Nanobody design against a bacterial PIN domain-containing protein

The target is a PIN domain-containing protein from bacteria, possibly represented here by a single domain, and the binder is a nanobody (VHH). All structures and binding changes described here are predictions from computation, not experimental observations.

Target sequence: MRLLLDTHVLIWWWTDRSLLPDTIDQMIESGADRIFVSSVNAWEIATKARLGKLPQLLPYLDRYEAAVLDADFKPLNLTMAHGLRAGAYDAPHRDPFDRMLAAQAELEGLTLLTRDPAFAAFPCQTLWHQPMLSEKRLTYRS

Starting nanobody: QVQLQESGGGLVQAGGSLRLSCAASGSSIRRYDAGWYRQAPGKQREFVAISAGGKTDYAGSVKGRFTISRDNAKNTVYLQMNSLEPEDTAVYYCNVFRDFRSYWGQGTQVTVSA

The two are predicted to dock like this:
Amino acid sequence: MRLLLDTHVLIWWWTDRSLLPDTIDQMIESGADRIFVSSVNAWEIATKARLGKLPQLLPYLDRYEAAVLDADFKPLNLTMAHGLRAGAYDAPHRDPFDRMLAAQAELEGLTLLTRDPAFAAFPCQTLWHQPMLSEKRLTYRS
Amino acid sequence: QVQLQESGGGLVQAGGSLRLSCAASGSSIRRYDAGWYRQAPGKQREFVAISAGGKTDYAGSVKGRFTISRDNAKNTVYLQMNSLEPEDTAVYYCNVFRDFRSYWGQGTQVTVSA
């Protein structure tokens, strides 16, 4: 598969992989799929770090690009077509990071790895597989 | 490559103190940022304290009560918790992080009774 990571998935991959369902963690780890990370992920991470929401990552942002390549993730640049598409969605979801990721997934034929059901408002394909377990896993959905 | 084991949790009355230890093995953690996080039932894991680059920082809810320290000769990170409150009840996790590589312990339970 050709997979695009939503920003929370990428953050959890680097900081706390226990937050990923085992199936998603293994899908990213296995190397069987092509994993793309967007310039939008970098923008959102740098924004959250500046706002004090990612203190663990803030000291390492100058090494971000090397970490992407070390993980064998494929960088995905943002194009003018992506920006125009993201702005054009007639959807109630207003987060500009999410709209950009949805546009990239749609136009580049990628499947977005995300647990956020708000992406159902966009024409992109999404994937999230969670086993239904005890209350500690609560209502995770793809 | 780094394995972490927390200890020192337990049951304590409000106003009491505990000292958590995090013993690292496999590799030296001297060059790692070290931190403590906690997860209360039904909540997401939250930041408690970090020791990075010779500096420390704390969540607002624990400032003045908790102190992170480390002993590099023993490859160990500590969290001294004073003036404990029932709201501090959680599983406490040790973390070390460097260059987008993260290692976590299994956690130790801290329970503060009223």

Residues are numbered sequentially along each chain, without an antibody numbering scheme. The starting design meets the target mainly through CDR3. Binder Phe100 lies against target Trp14, Leu57, Tyr60, Arg63, Tyr64 and Ala67, and binder Phe97 against target Thr15, Gln56, Leu57 and Tyr60. In the same loop, Asp99 forms a salt bridge with target Arg63, Asn95 hydrogen bonds to target Gln56, and Ser102 to the backbone of target Thr15.

From CDR1, Asp33 hydrogen bonds to target Tyr60. The framework also takes part: Arg45 forms a salt bridge with target Asp16 and a hydrogen bond with target Ser18, while Trp104 rests on target Asp16 and bonds to the Thr15 backbone. Each candidate is made from the best design so far and compared with it.

Candidate 1. With methionine in place of Phe100 in CDR3, predicted affinity falls sharply. The phenylalanine fills a largely hydrophobic site among target Trp14, Leu57, Tyr60, Tyr64 and Ala67, with Arg63 alongside. With methionine, the model cannot place the nanobody reliably. A flexible chain is probably a poor substitute for a broad, rigid ring among these aromatic neighbors, and the starting design stays.

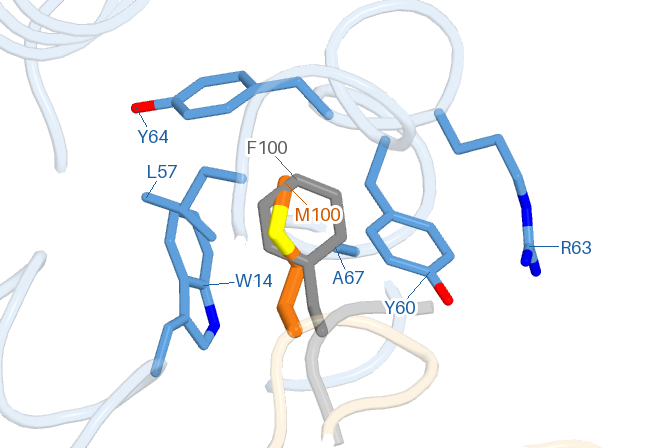
Methionine in place of binder Phe100 among target Trp14, Leu57, Tyr60, Arg63, Tyr64 and Ala67, with the old side chain gray, the new one orange and target residues blue. These views use one predicted model apiece and draw its polar contacts as dashes; the text goes by what most predictions agree on, which may be fewer bonds.

Candidate 2. Leucine in place of Phe97 in CDR3 brings a large predicted loss. The original ring touches target Thr15 and Gln56 and shares Leu57 and Tyr60 with binder Phe100. No dependable bound arrangement emerges for the variant. Leucine is hydrophobic too, but it may be too small to span this surface, and the edit is dropped.

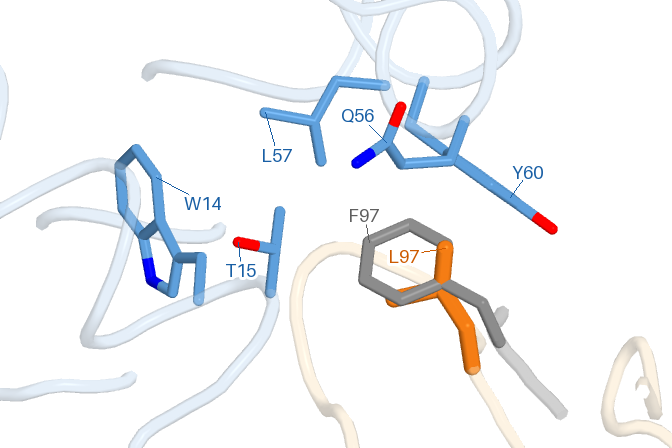
Leucine in place of binder Phe97, with target Trp14, Thr15, Gln56, Leu57 and Tyr60.

Candidate 3. Leucine in place of Phe100 comes out far behind in the prediction. The packing against target Trp14, Tyr60, Tyr64 and their neighbors gives way to an uncertain placement of the whole binder. Like methionine, leucine is nonpolar but has no flat face, which suggests that shape and size matter here. The starting design remains the best so far.

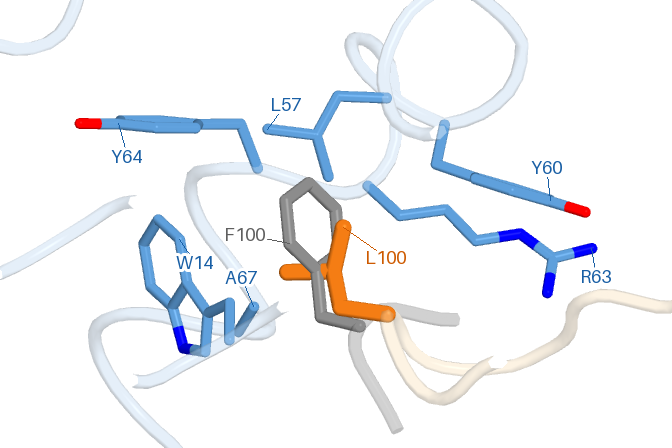
Leucine in place of binder Phe100, with target Trp14, Leu57, Tyr60, Arg63, Tyr64 and Ala67.

Candidate 4. With glutamine in place of Asn95 in CDR3, predicted affinity rises. Asparagine hydrogen bonds to target Gln56, and glutamine keeps that bond while also reaching the backbone of target Thr15. The extra methylene plausibly lets the same amide group bridge the two stretches of target chain.

Other contacts shift as well. Binder Gln44 now rests on target Leu19, and binder Ser102 gains a hydrogen bond to the Trp14 backbone but stops packing on Thr15. Binder Trp104 loses its bond to the Thr15 backbone. Gln95 is carried forward.

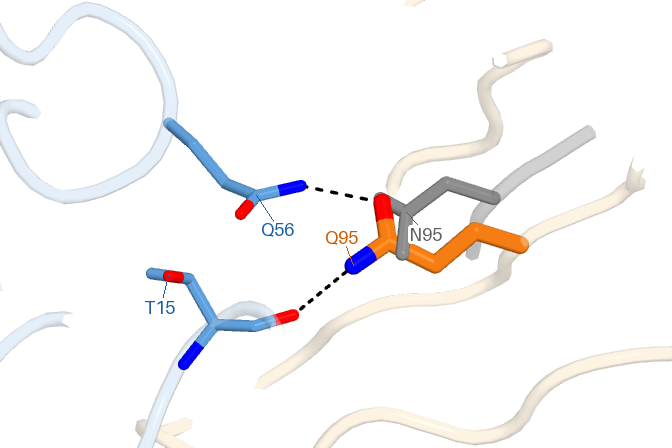
Glutamine in place of binder Asn95, with target Thr15 and Gln56.

Candidate 5. The design with asparagine in place of Arg98 in CDR3 is predicted to bind much worse. The arginine sits near target Arg63, so removing a like charge might seem helpful, yet the variant has no trustworthy docked position. The contacts do not explain this. Arginine may help shape the loop between the two phenylalanines, and it is retained.

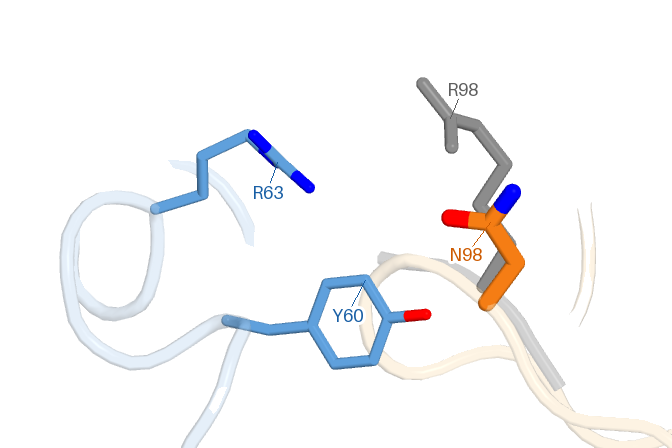
Asparagine in place of binder Arg98, with target Tyr60 and Arg63.

Candidate 6. For serine in place of Asp99 in CDR3, the predicted effect is strongly negative. Aspartate lies against target Tyr60 and Arg63 and pairs with the positive charge of Arg63. Serine is shorter and neutral, so it cannot form that salt bridge, and the modelled complex becomes uncertain. The charge pair probably helps anchor the loop, and Asp99 stays.

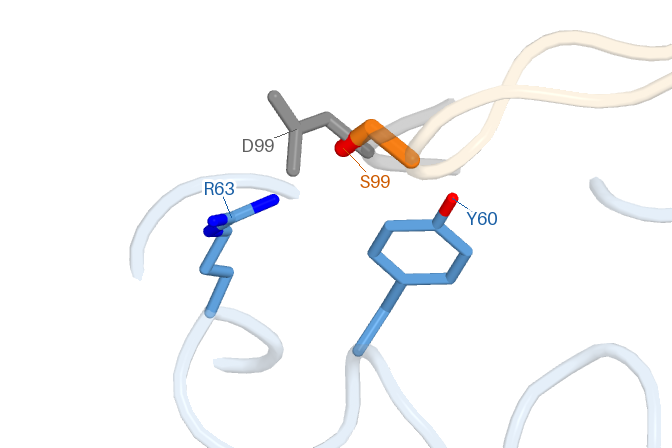
Serine in place of binder Asp99, with target Tyr60 and Arg63.

Candidate 7. Isoleucine in place of Asp33 in CDR1 gives a predicted gain. The hydrogen bond to target Tyr60 goes, and isoleucine instead packs against target Gln56 and Pro59. Binder Ile50 in CDR2 also comes to rest on target Pro55. This proline-bearing loop seems to suit a nonpolar partner better than a carboxylate, which is costly to withdraw from water.

Elsewhere, binder Gln44 gains a hydrogen bond to target Arg115, while binder Asp99 loses its packing on Arg63 but keeps the salt bridge. The best design so far now carries Ile33 and Gln95.

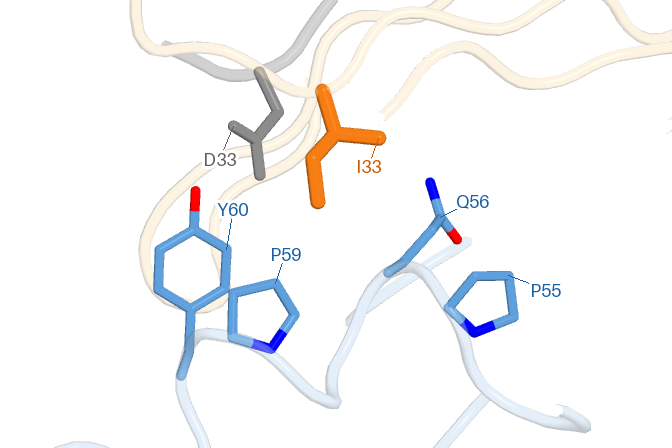
Isoleucine in place of binder Asp33, with target Pro55, Gln56, Pro59 and Tyr60.

Candidate 8. Leucine in place of Phe100, now alongside Ile33 and Gln95, makes predicted affinity fall steeply. Phenylalanine still occupies the site around target Trp14, Tyr60 and Tyr64 in this background, and the leucine variant again finds no convincing fit. The added contacts elsewhere apparently cannot make up for the ring, so Phe100 is kept.

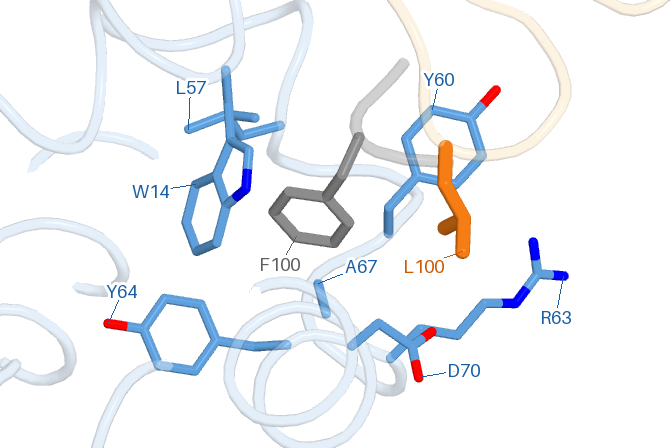
Leucine in place of binder Phe100, with the variant laid onto the earlier design's pose near target Trp14, Leu57, Tyr60, Arg63, Tyr64, Ala67 and Asp70.

Candidate 9. Methionine in place of Phe100 in this same background yields a large predicted loss. Where the ring packs from target Leu57 across to Ala67, methionine leaves the binding mode unresolved. It has the length to enter such a site but presumably not the breadth to fill it. The edit is set aside.

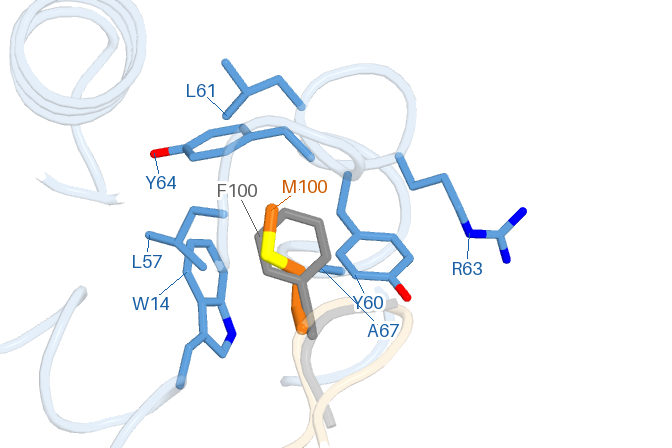
Methionine in place of binder Phe100, with target Trp14, Leu57, Tyr60, Leu61, Arg63, Tyr64 and Ala67.

Candidate 10. With valine in place of Phe100, the design is predicted to bind far worse. Valine is much shorter than phenylalanine and would likely leave a gap beside target Trp14 and Tyr64. The model does not settle on a complex, and the best design so far is unchanged.

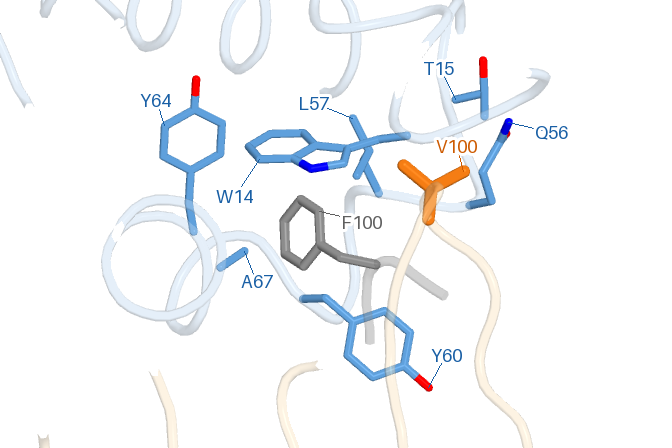
Valine in place of binder Phe100, with target Trp14, Thr15, Gln56, Leu57, Tyr60, Tyr64 and Ala67.

Candidate 11. Isoleucine in place of Phe97 comes out far behind in the prediction. The ring's contacts with target Thr15, Gln56, Leu57 and Tyr60 have no reliable counterpart, because the variant's position is in doubt. Isoleucine branches differently from leucine and fares similarly, which points to the missing ring as the likely cause. Phe97 stays.

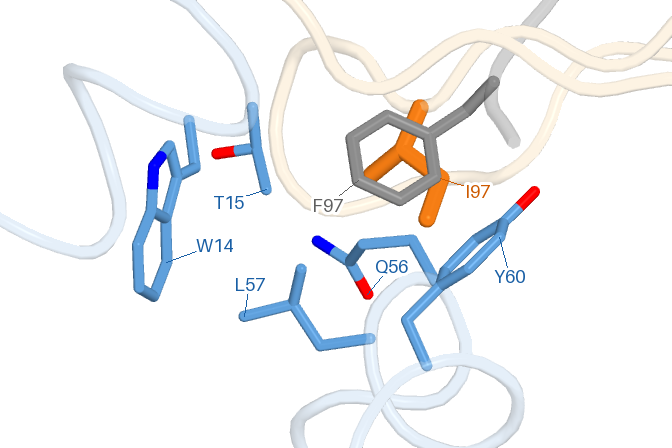
Isoleucine in place of binder Phe97, with target Trp14, Thr15, Gln56, Leu57 and Tyr60.

Candidate 12. The predicted effect of isoleucine in place of Phe100 is heavily negative. It is bulkier than valine, but still gives no credible arrangement to replace the ring's packing among the target aromatics. Methionine, leucine, valine and isoleucine all share this outcome, so hydrophobicity alone appears insufficient here. The edit is not kept.

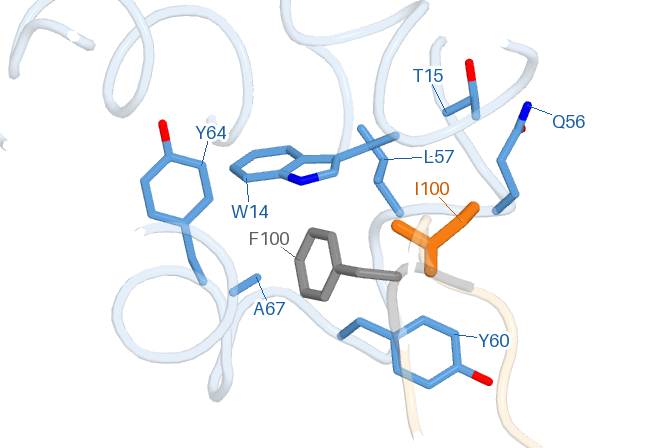
Isoleucine in place of binder Phe100, with target Trp14, Thr15, Gln56, Leu57, Tyr60, Tyr64 and Ala67.

Candidate 13. With valine in place of Phe97, predicted affinity falls a long way. Phenylalanine spans the surface from target Thr15 to Tyr60, whereas the valine variant cannot be placed with any certainty. As with leucine and isoleucine, a smaller aliphatic group probably covers too little of that surface. Phe97 is retained.

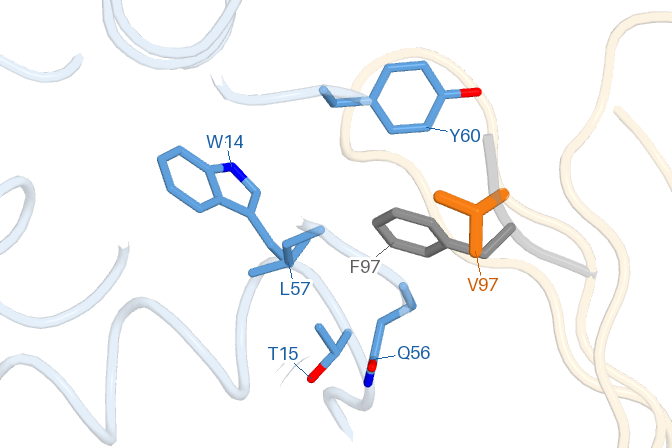
Valine in place of binder Phe97, with target Trp14, Thr15, Gln56, Leu57 and Tyr60.

Candidate 14. Methionine in place of Arg31 in CDR1 produces a large predicted loss. Arginine only grazes target Tyr60, and methionine makes no consistent contact with the target. Binder Asp99 regains its packing on target Arg63, and binder Gln44 loses its bond to target Arg115. These small changes do not account for so large an effect. Arg31 stays.

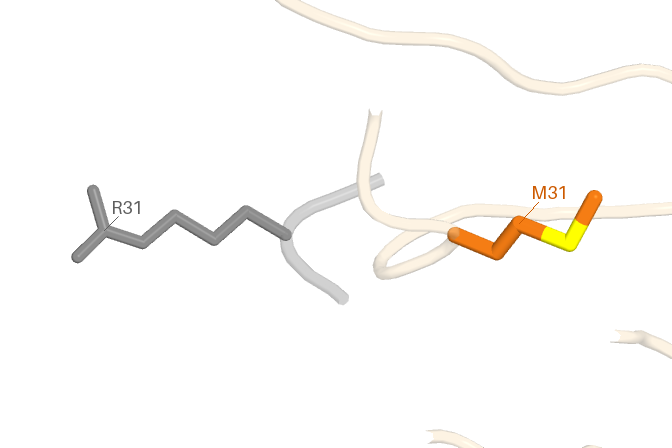
Methionine in place of binder Arg31, with the old binder laid onto the new pose and no target residue close enough to be drawn.

Candidate 15. Aspartate in place of Gly53 in CDR2 comes out ahead in the prediction. Glycine has no lasting contact with the target, and aspartate just brushes target Pro59. Binder Asp99 packs on target Arg63 again, and the bond from binder Gln44 to target Arg115 disappears. The same two shifts accompany the predicted loss in candidate 14, so the contacts leave this gain unexplained. Asp53 is carried forward.

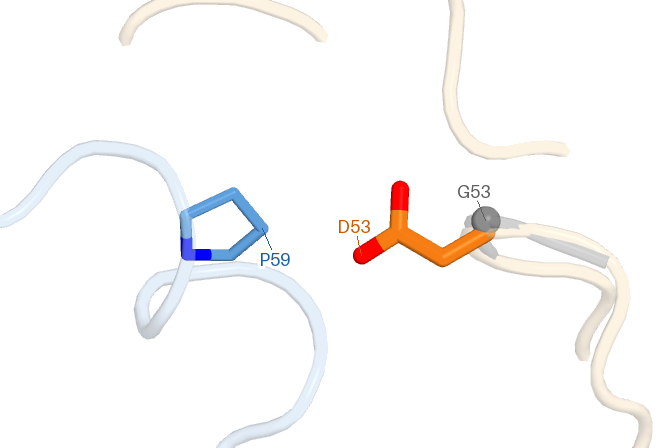
Aspartate in place of binder Gly53, with target Pro59.

The best design overall is candidate 15, which combines Ile33, Asp53 and Gln95. It is predicted to bind far better than the starting design, and its interface is modelled with confidence.

Final nanobody: QVQLQESGGGLVQAGGSLRLSCAASGSSIRRYIAGWYRQAPGKQREFVAISADGKTDYAGSVKGRFTISRDNAKNTVYLQMNSLEPEDTAVYYCQVFRDFRSYWGQGTQVTVSA

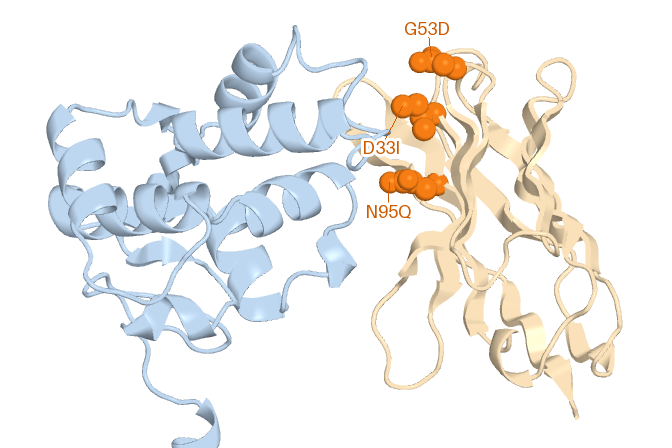
The whole final complex, with the target pale blue, the binder pale orange and the side chains that differ from the start as orange spheres.

Against this target, the predictions favor a CDR3 with two large aromatic side chains. Binder Phe100 fills the site among target Trp14, Leu57, Tyr60, Tyr64 and Ala67, and Phe97 covers the adjoining surface toward Thr15 and Gln56. Every aliphatic replacement tried at either position brings a large predicted loss, while other aromatics remain untested. Between them, the predictions favor an acidic residue at 99 to pair with target Arg63, and arginine at 98, which rests on target Tyr60 in the final model.

Around this core, they favor an amide at binder position 95 long enough to reach both target Gln56 and the Thr15 backbone. They also favor a nonpolar side chain at 33, where isoleucine works alongside binder Ile50 to cover target Pro55, Gln56 and Pro59. Aspartate is preferred to glycine at 53, for reasons that are unclear. Binder Gln44, Arg45, Ser102 and Trp104 complete the interface along the target stretch from Trp14 to Leu19, though none is tested by an edit.

The predictions argue against shrinking either phenylalanine or giving up the Asp99 salt bridge. They also caution against assuming that binder Arg31 or Arg98 is expendable because its contacts look slight or unfavorable.